Q: The target is a death domain-containing protein from Paraburkholderia.

Target sequence: MVPHLSGRENEIEHINVMCLQLFDRWCEARSVVPLRHLLRGWPLMNSDPESLRRLGTALRDLRREHLHDSNDASFQKVCELSDCVEELLAPASLPAWATSGR

Starting nanobody: QVQLQESGGGLVQAGGSLRLSCAASGYTGPVDHFAWYRQAPGKEREFVAAISVGGATAYADSVKGRFTISRDNAKNTVYLQMNSLKPEDTAVYYCAAFIEEDDILYWYWGQGTQVTVSS

A: All structures and binding outcomes here are computed predictions, so experiments might show something different.

Q: Numbering sequentially along each chain, does mutating the binder's alanine 56 to isoleucine hurt binding?

A: Yes, it is predicted to hurt, so the starting sequence remains the working design. Ala56, in CDR2, rests against the target's Pro43 and Met45. With isoleucine, the binder has no reliable placement. The larger, branched side chain may fit poorly there.

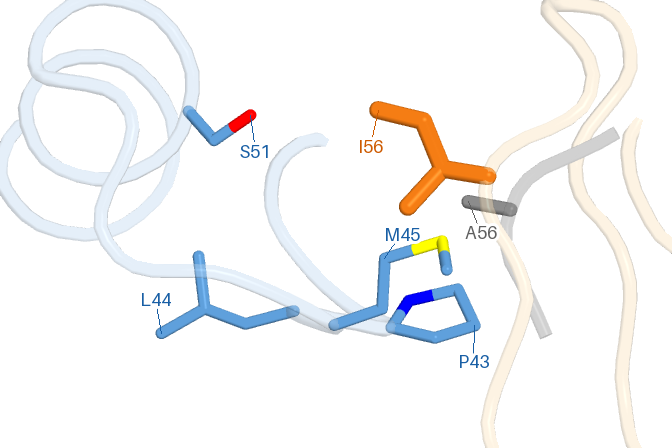
Alanine 56 to isoleucine near target Pro43, Leu44 and Met45, with the old side chain gray, the new one orange and target residues blue. Dashes in these pictures mark polar contacts in a single prediction; the text counts only contacts that most of the models share.

Q: Would alanine 56 to serine, phenylalanine 98 to leucine and glutamate 101 to arginine together make binding worse or better?

A: Far worse, by prediction. In the working design, Ala56 meets target Pro43 and Met45, Phe98 in CDR3 lies against target Phe23, Cys27 and Leu39, and Glu101 has no consistent partner. The variant cannot be placed with confidence. Removing an aromatic ring from a hydrophobic patch could be costly, but this round doesn't separate the mutations.

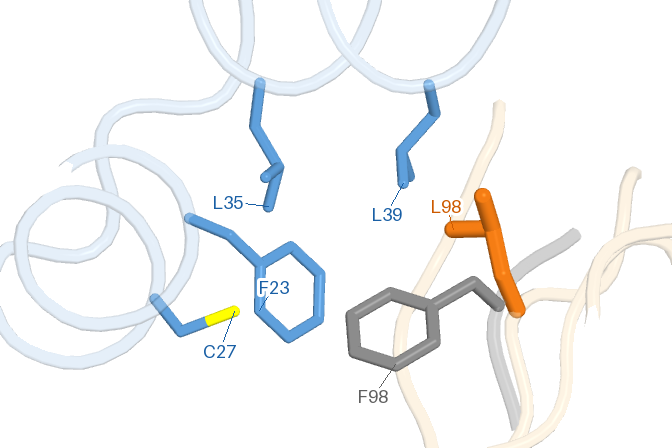
Phenylalanine 98 to leucine, overlaid on the earlier pose, with target Phe23, Cys27, Leu35 and Leu39.

Q: Would glycine 54 to aspartate hurt how the binder sticks?

A: No, it is predicted to help greatly, and it joins the working design. Gly54 in CDR2 only grazes the target's Met45, while aspartate grazes both Met45 and the target's Arg54. Attraction to that arginine or a less flexible loop might contribute, but such light contacts don't explain so large a gain.

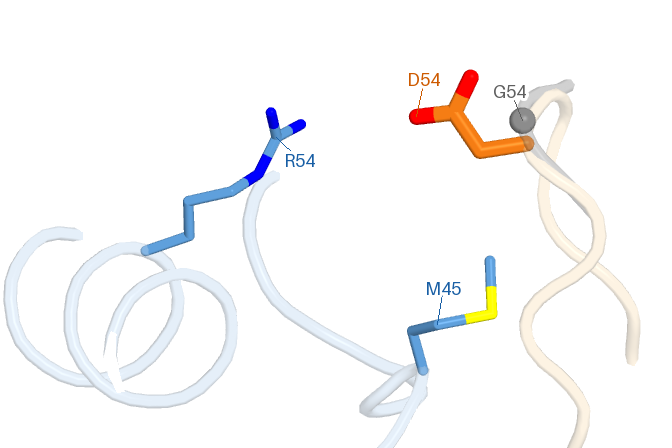
The binder's glycine 54 to aspartate, beside target Met45 and Arg54.

Q: Is combining serine 52 to asparagine, phenylalanine 98 to histidine and glutamate 100 to aspartate an upgrade?

A: No, a large predicted downgrade. Beforehand, Ser52 brushes target Pro43, Phe98 covers the hydrophobic patch, and Glu100 forms salt bridges with target Arg36 and Arg40. The variant sits differently, with Asn52 against target Trp97 and neither His98 nor Asp100 holding a lasting contact. The more polar histidine may suit that patch poorly, though its effect isn't isolated.

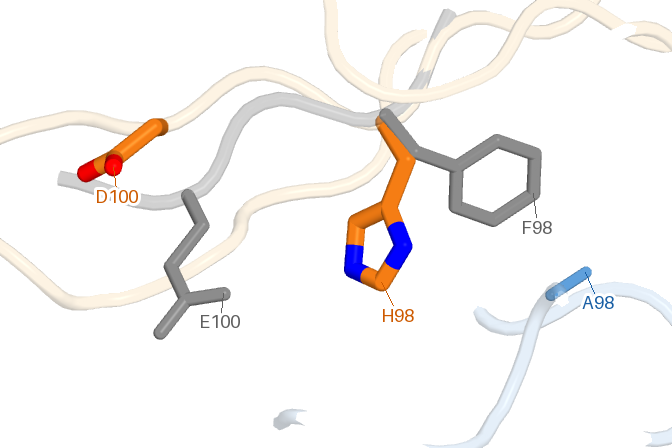
Phenylalanine 98 to histidine and glutamate 100 to aspartate, with the old binder overlaid on the new pose and target Ala98 drawn.

Q: Would the alanine 56 to valine variant be a stronger or weaker candidate?

A: Much weaker, the predictions suggest. Alanine's fit against target Pro43 and Met45 gives way to an uncertain binding arrangement. Like isoleucine, valine branches right beside the backbone, where space may be short.

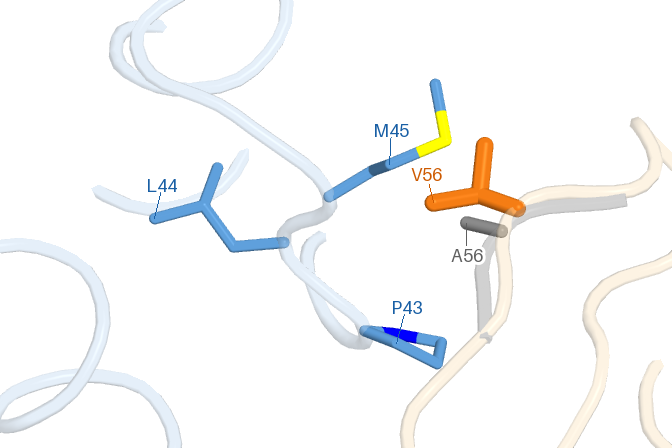
Alanine 56 to valine, with target Pro43, Leu44 and Met45.

Q: Does changing alanine 58 to arginine, aspartate 103 to histidine and leucine 105 to phenylalanine hurt binding?

A: Yes, predicted binding suffers badly. Ala58 normally nestles against target Trp42 and Pro43. Asp103 makes a backbone hydrogen bond with target Arg36 and a salt bridge with Arg40, and Leu105 lies along target Leu35, Arg36 and Leu39. No dependable pose emerges for the variant. Every replacement is larger, so crowding is plausible, but none can be singled out.

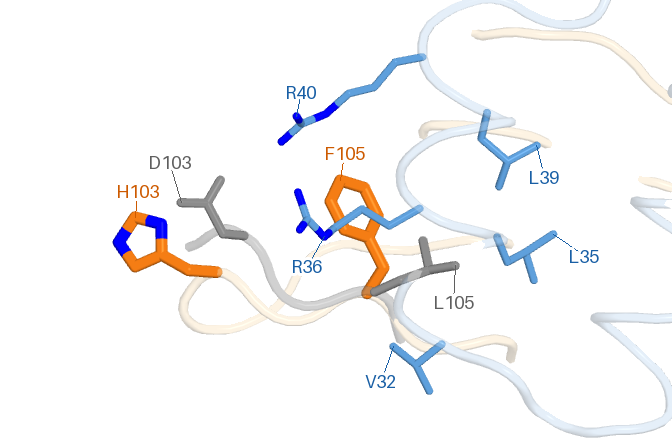
Leucine 105 to phenylalanine and aspartate 103 to histidine, overlaid on the earlier pose, with target Val32, Leu35, Arg36, Leu39 and Arg40.

Q: Hypothetically, would alanine 56 to methionine make binding worse or better?

A: Much worse, as modelled. Methionine keeps alanine's contact with target Met45 but loses Pro43. Since it is unbranched and flexible, size seems a better explanation than branching alone for the results with isoleucine, valine and methionine.

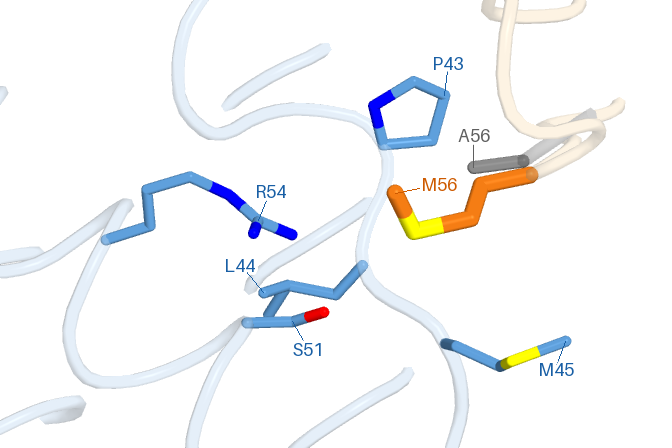
Alanine 56 to methionine, with target Pro43, Met45 and Arg54.

Q: Would histidine 33 to leucine hurt how the binder sticks?

A: Yes, it's predicted to hurt. His33 in CDR1 touches target Leu39 and hydrogen-bonds to the backbone of Leu39 and Trp42. Leucine meets target Phe23, Leu39 and Pro43, but its side chain cannot form those bonds. The binder's Ala50 also loses contact with target Trp42. Hydrophobic contact apparently doesn't make up for leaving polar backbone groups without their partner.

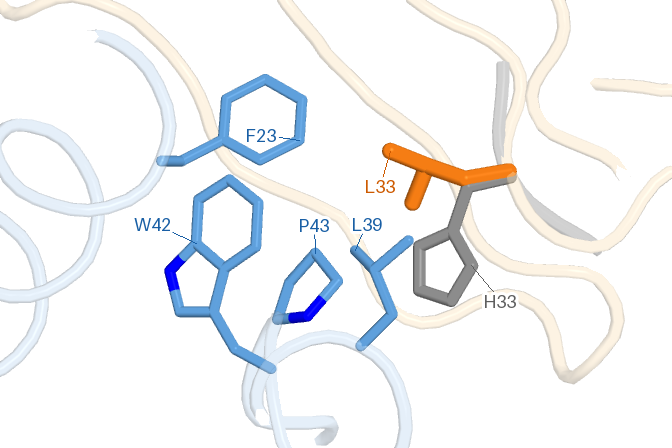
Histidine 33 to leucine, with target Phe23, Leu39, Trp42 and Pro43.

Q: Is histidine 33 to tryptophan, with threonine 57 to leucine and phenylalanine 98 to isoleucine, an upgrade?

A: No, a steep computed downgrade. The round replaces His33, which bonds to the target backbone, Thr57, which skims target Pro43 and Leu44, and Phe98, which covers target Phe23, Cys27 and Leu39. Where the variant sits is unclear. Disturbing central contacts probably matters, but each mutation's share is unknown.

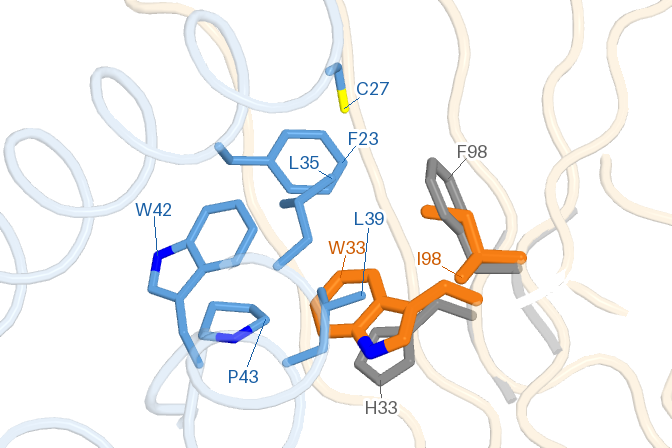
Histidine 33 to tryptophan and phenylalanine 98 to isoleucine, with target Phe23, Cys27, Leu39 and Trp42.

Q: Would alanine 58 to phenylalanine give a stronger or weaker candidate?

A: A far weaker one, by prediction. The ring keeps alanine's contacts with target Trp42 and Pro43 and also reaches Asn16, Val17 and Leu20, while binder Ala50 parts from target Trp42. Touching more of the target need not mean fitting better: the added bulk may keep the surrounding surfaces from settling together.

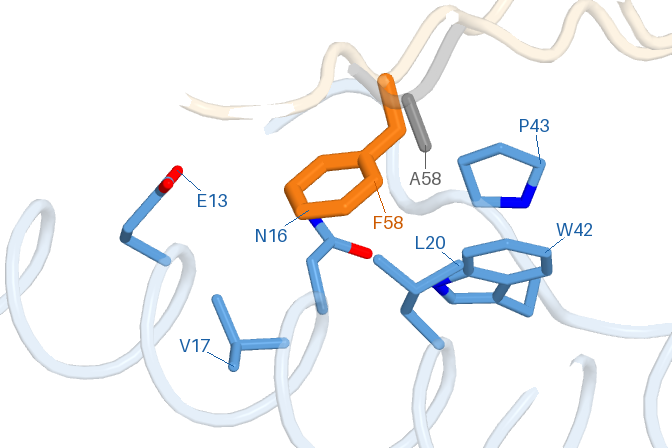
Alanine 58 to phenylalanine, with target Asn16, Val17, Leu20, Trp42 and Pro43.

Q: Does aspartate 103 to serine hurt binding?

A: No, predicted binding is essentially unchanged, and the working design keeps aspartate. Serine preserves the backbone hydrogen bond with target Arg36 and gives up the salt bridge to Arg40. That bridge seems dispensable, perhaps because water competes well for surface charges.

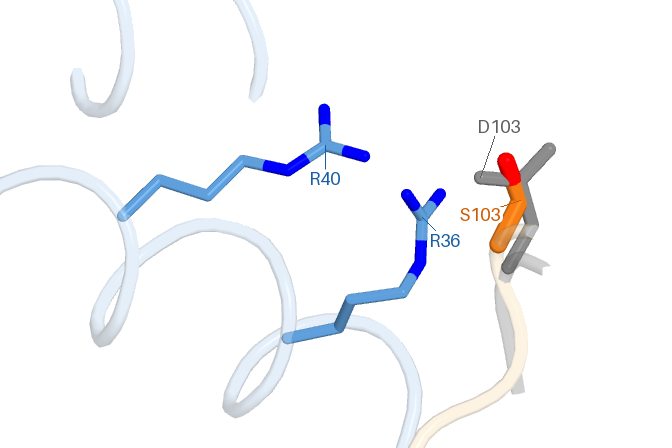
Aspartate 103 to serine, with target Arg36 and Arg40.

Q: Would alanine 50 to tryptophan, serine 52 to valine and isoleucine 104 to leucine make binding worse or better?

A: Far worse, according to the prediction. Ala50 sits against target Trp42, whereas Ser52 and Ile104 only brush target Pro43 and Arg36, respectively. The variant finds no convincing placement. Tryptophan in an alanine's space is a natural suspect, although the other mutations may contribute.

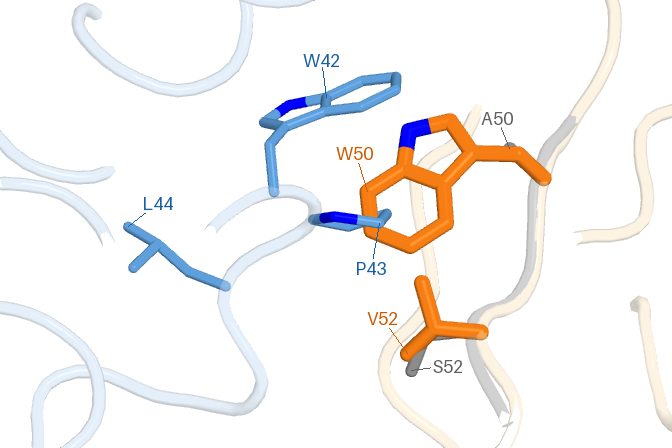
Alanine 50 to tryptophan and serine 52 to valine, overlaid on the earlier pose, with target Trp42, Pro43 and Leu44.

Q: Would threonine 57 to leucine alone hurt how the binder sticks?

A: No, no real effect is expected, and threonine stays. Either residue merely skims target Pro43 and Leu44. Binder Ala50 loses its contact with target Trp42, apparently at little cost. This suggests that the earlier combination containing Leu57 suffered from its mutations at 33, 98 or both.

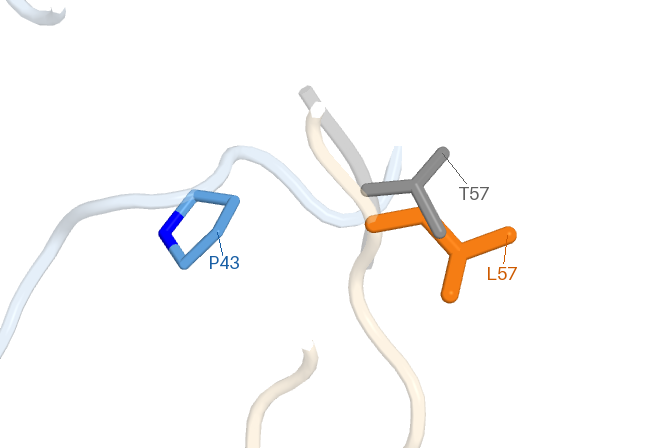
Threonine 57 to leucine, beside target Pro43.

Q: Is histidine 33 to phenylalanine an upgrade?

A: No, a major predicted downgrade. Phenylalanine offers a flat ring but lacks the nitrogens that let histidine bond to the backbone of target Leu39 and Trp42, and the binder's position becomes uncertain. Together with the leucine result, this points to a need for histidine's particular shape and polarity.

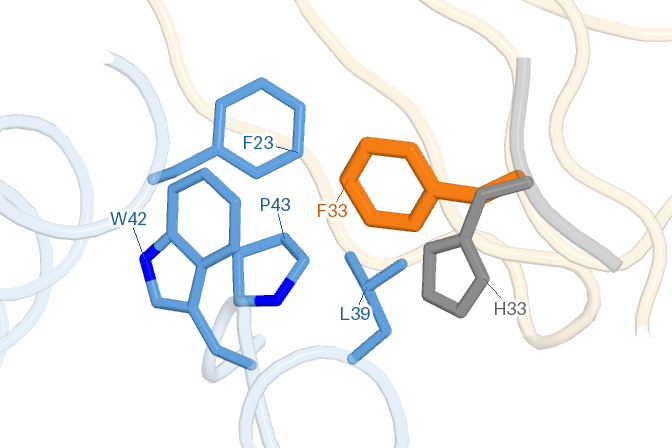
Histidine 33 to phenylalanine, with target Phe23, Leu39, Trp42 and Pro43.

Q: Would the tyrosine 59 to valine variant be stronger or weaker?

A: Neither; its predicted binding is about equivalent, so tyrosine is kept. Tyr59 makes only glancing contact with target Leu20, and valine has no regular partner. There seems to be little to lose at this position.

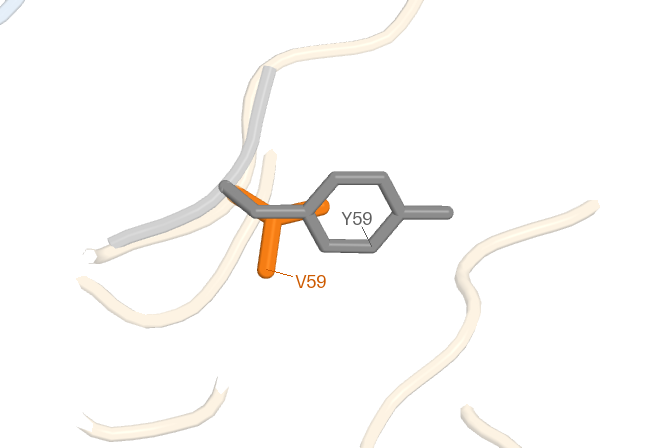
Tyrosine 59 to valine, with no target residue near enough to draw.

Q: Does combining histidine 33 to asparagine, glutamate 100 to aspartate and glutamate 101 to proline hurt binding?

A: Yes, severely, in the prediction. The binder adopts another pose, where Asn33 meets target Trp97 and Ala98 and hydrogen-bonds to the Ala98 backbone, in place of histidine's bonds to Leu39 and Trp42. Asp100 keeps none of glutamate's salt bridges, and position 101 lacks a stable contact either way. Asparagine may not reproduce histidine's geometry, or proline may reshape CDR3; the round can't distinguish these.

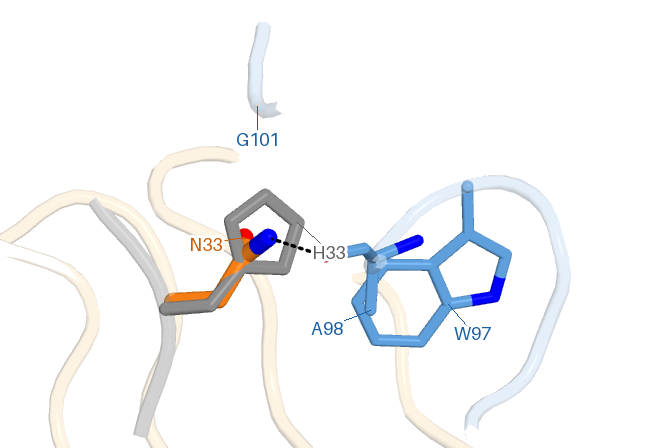
Histidine 33 to asparagine, with the old binder overlaid on the new pose, near target Trp97, Ala98 and Gly101.

Q: Would serine 52 to asparagine, glutamate 100 to aspartate and tryptophan 107 to leucine hurt how the binder sticks?

A: No, they are expected to help, and all enter the working design. Asn52 brushes target Pro43 as serine does. Asp100 keeps the contact and salt bridge with target Arg36 but drops Arg40. The binder's Asp103 likewise loses its bridge to Arg40 and settles against Arg36. Where Trp107 leans on target Arg30 and Leu35, leucine only grazes Cys27, Arg30 and Val32.

CDR3 may fit better around Arg36, but no single mutation can take the credit. Since Asn52 and Asp100 are tolerated here, their earlier setbacks more likely reflect the accompanying mutations.

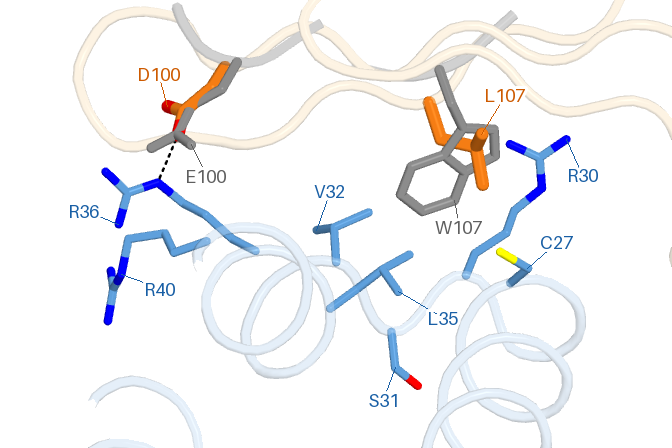
Tryptophan 107 to leucine and glutamate 100 to aspartate, with target Cys27, Arg30, Val32, Leu35, Arg36 and Arg40.

Q: Is isoleucine 104 to aspartate an upgrade?

A: No, more of a predicted sidegrade, so isoleucine stays. Both residues make only faint contact with target Arg36, and the added charge forms no salt bridge. Elsewhere, binder Phe47 loses contact with target Trp42, with no evident net cost.

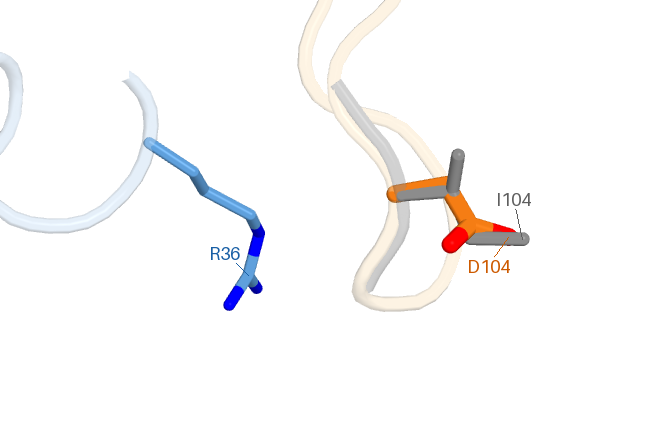
Isoleucine 104 to aspartate, beside target Arg36.

Q: Which design comes out best overall?

A: The one carrying glycine 54 to aspartate, serine 52 to asparagine, glutamate 100 to aspartate and tryptophan 107 to leucine. Its predicted binding is far better than the starting nanobody's, and its interface is modelled with confidence.

Final sequence: QVQLQESGGGLVQAGGSLRLSCAASGYTGPVDHFAWYRQAPGKEREFVAAINVDGATAYADSVKGRFTISRDNAKNTVYLQMNSLKPEDTAVYYCAAFIDEDDILYLYWGQGTQVTVSS

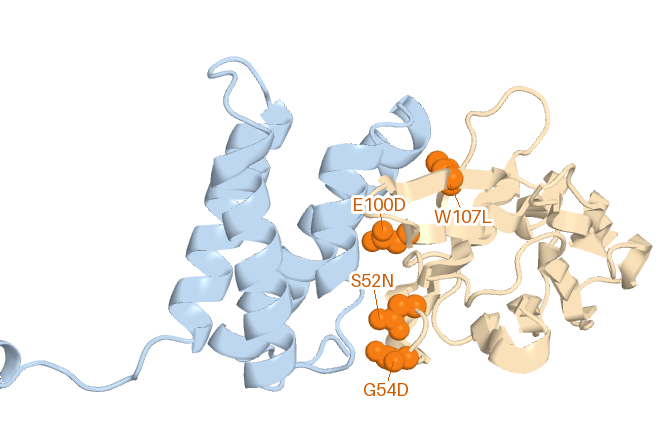
The whole final complex, with the target pale blue, the binder pale orange and side chains that differ from the start as orange spheres.

Q: What does this target want from a binder?

A: The predictions favor hydrophobic cover for its helical surface. Binder Phe98 meets target Phe23, Cys27, Leu35 and Leu39, and binder Leu105 lies along target Val32, Leu35, Arg36 and Leu39. Both look worth keeping, though they are only changed in combinations. In the framework, Phe47 covers target Leu20, Phe23 and Trp42, while Tyr37 touches target Phe23 and hydrogen-bonds to Asp24; neither framework position is varied.

For polar contacts, they favor histidine at binder position 33, bonding to the target backbone, and acidic residues at 100 and 103 around target Arg36, although serine is tolerated at 103 in an earlier working design. Aspartate at 54 gives the clearest single gain, for uncertain reasons. Binder positions 57, 59 and 104 appear more forgiving.

They also favor small side chains facing the target's Trp42 to Met45 loop: alanine at binder positions 56 and 58 and, less certainly, 50. The changes they argue against most clearly are adding bulk there and trading the hydrogen bonds of binder His33 for purely hydrophobic contact.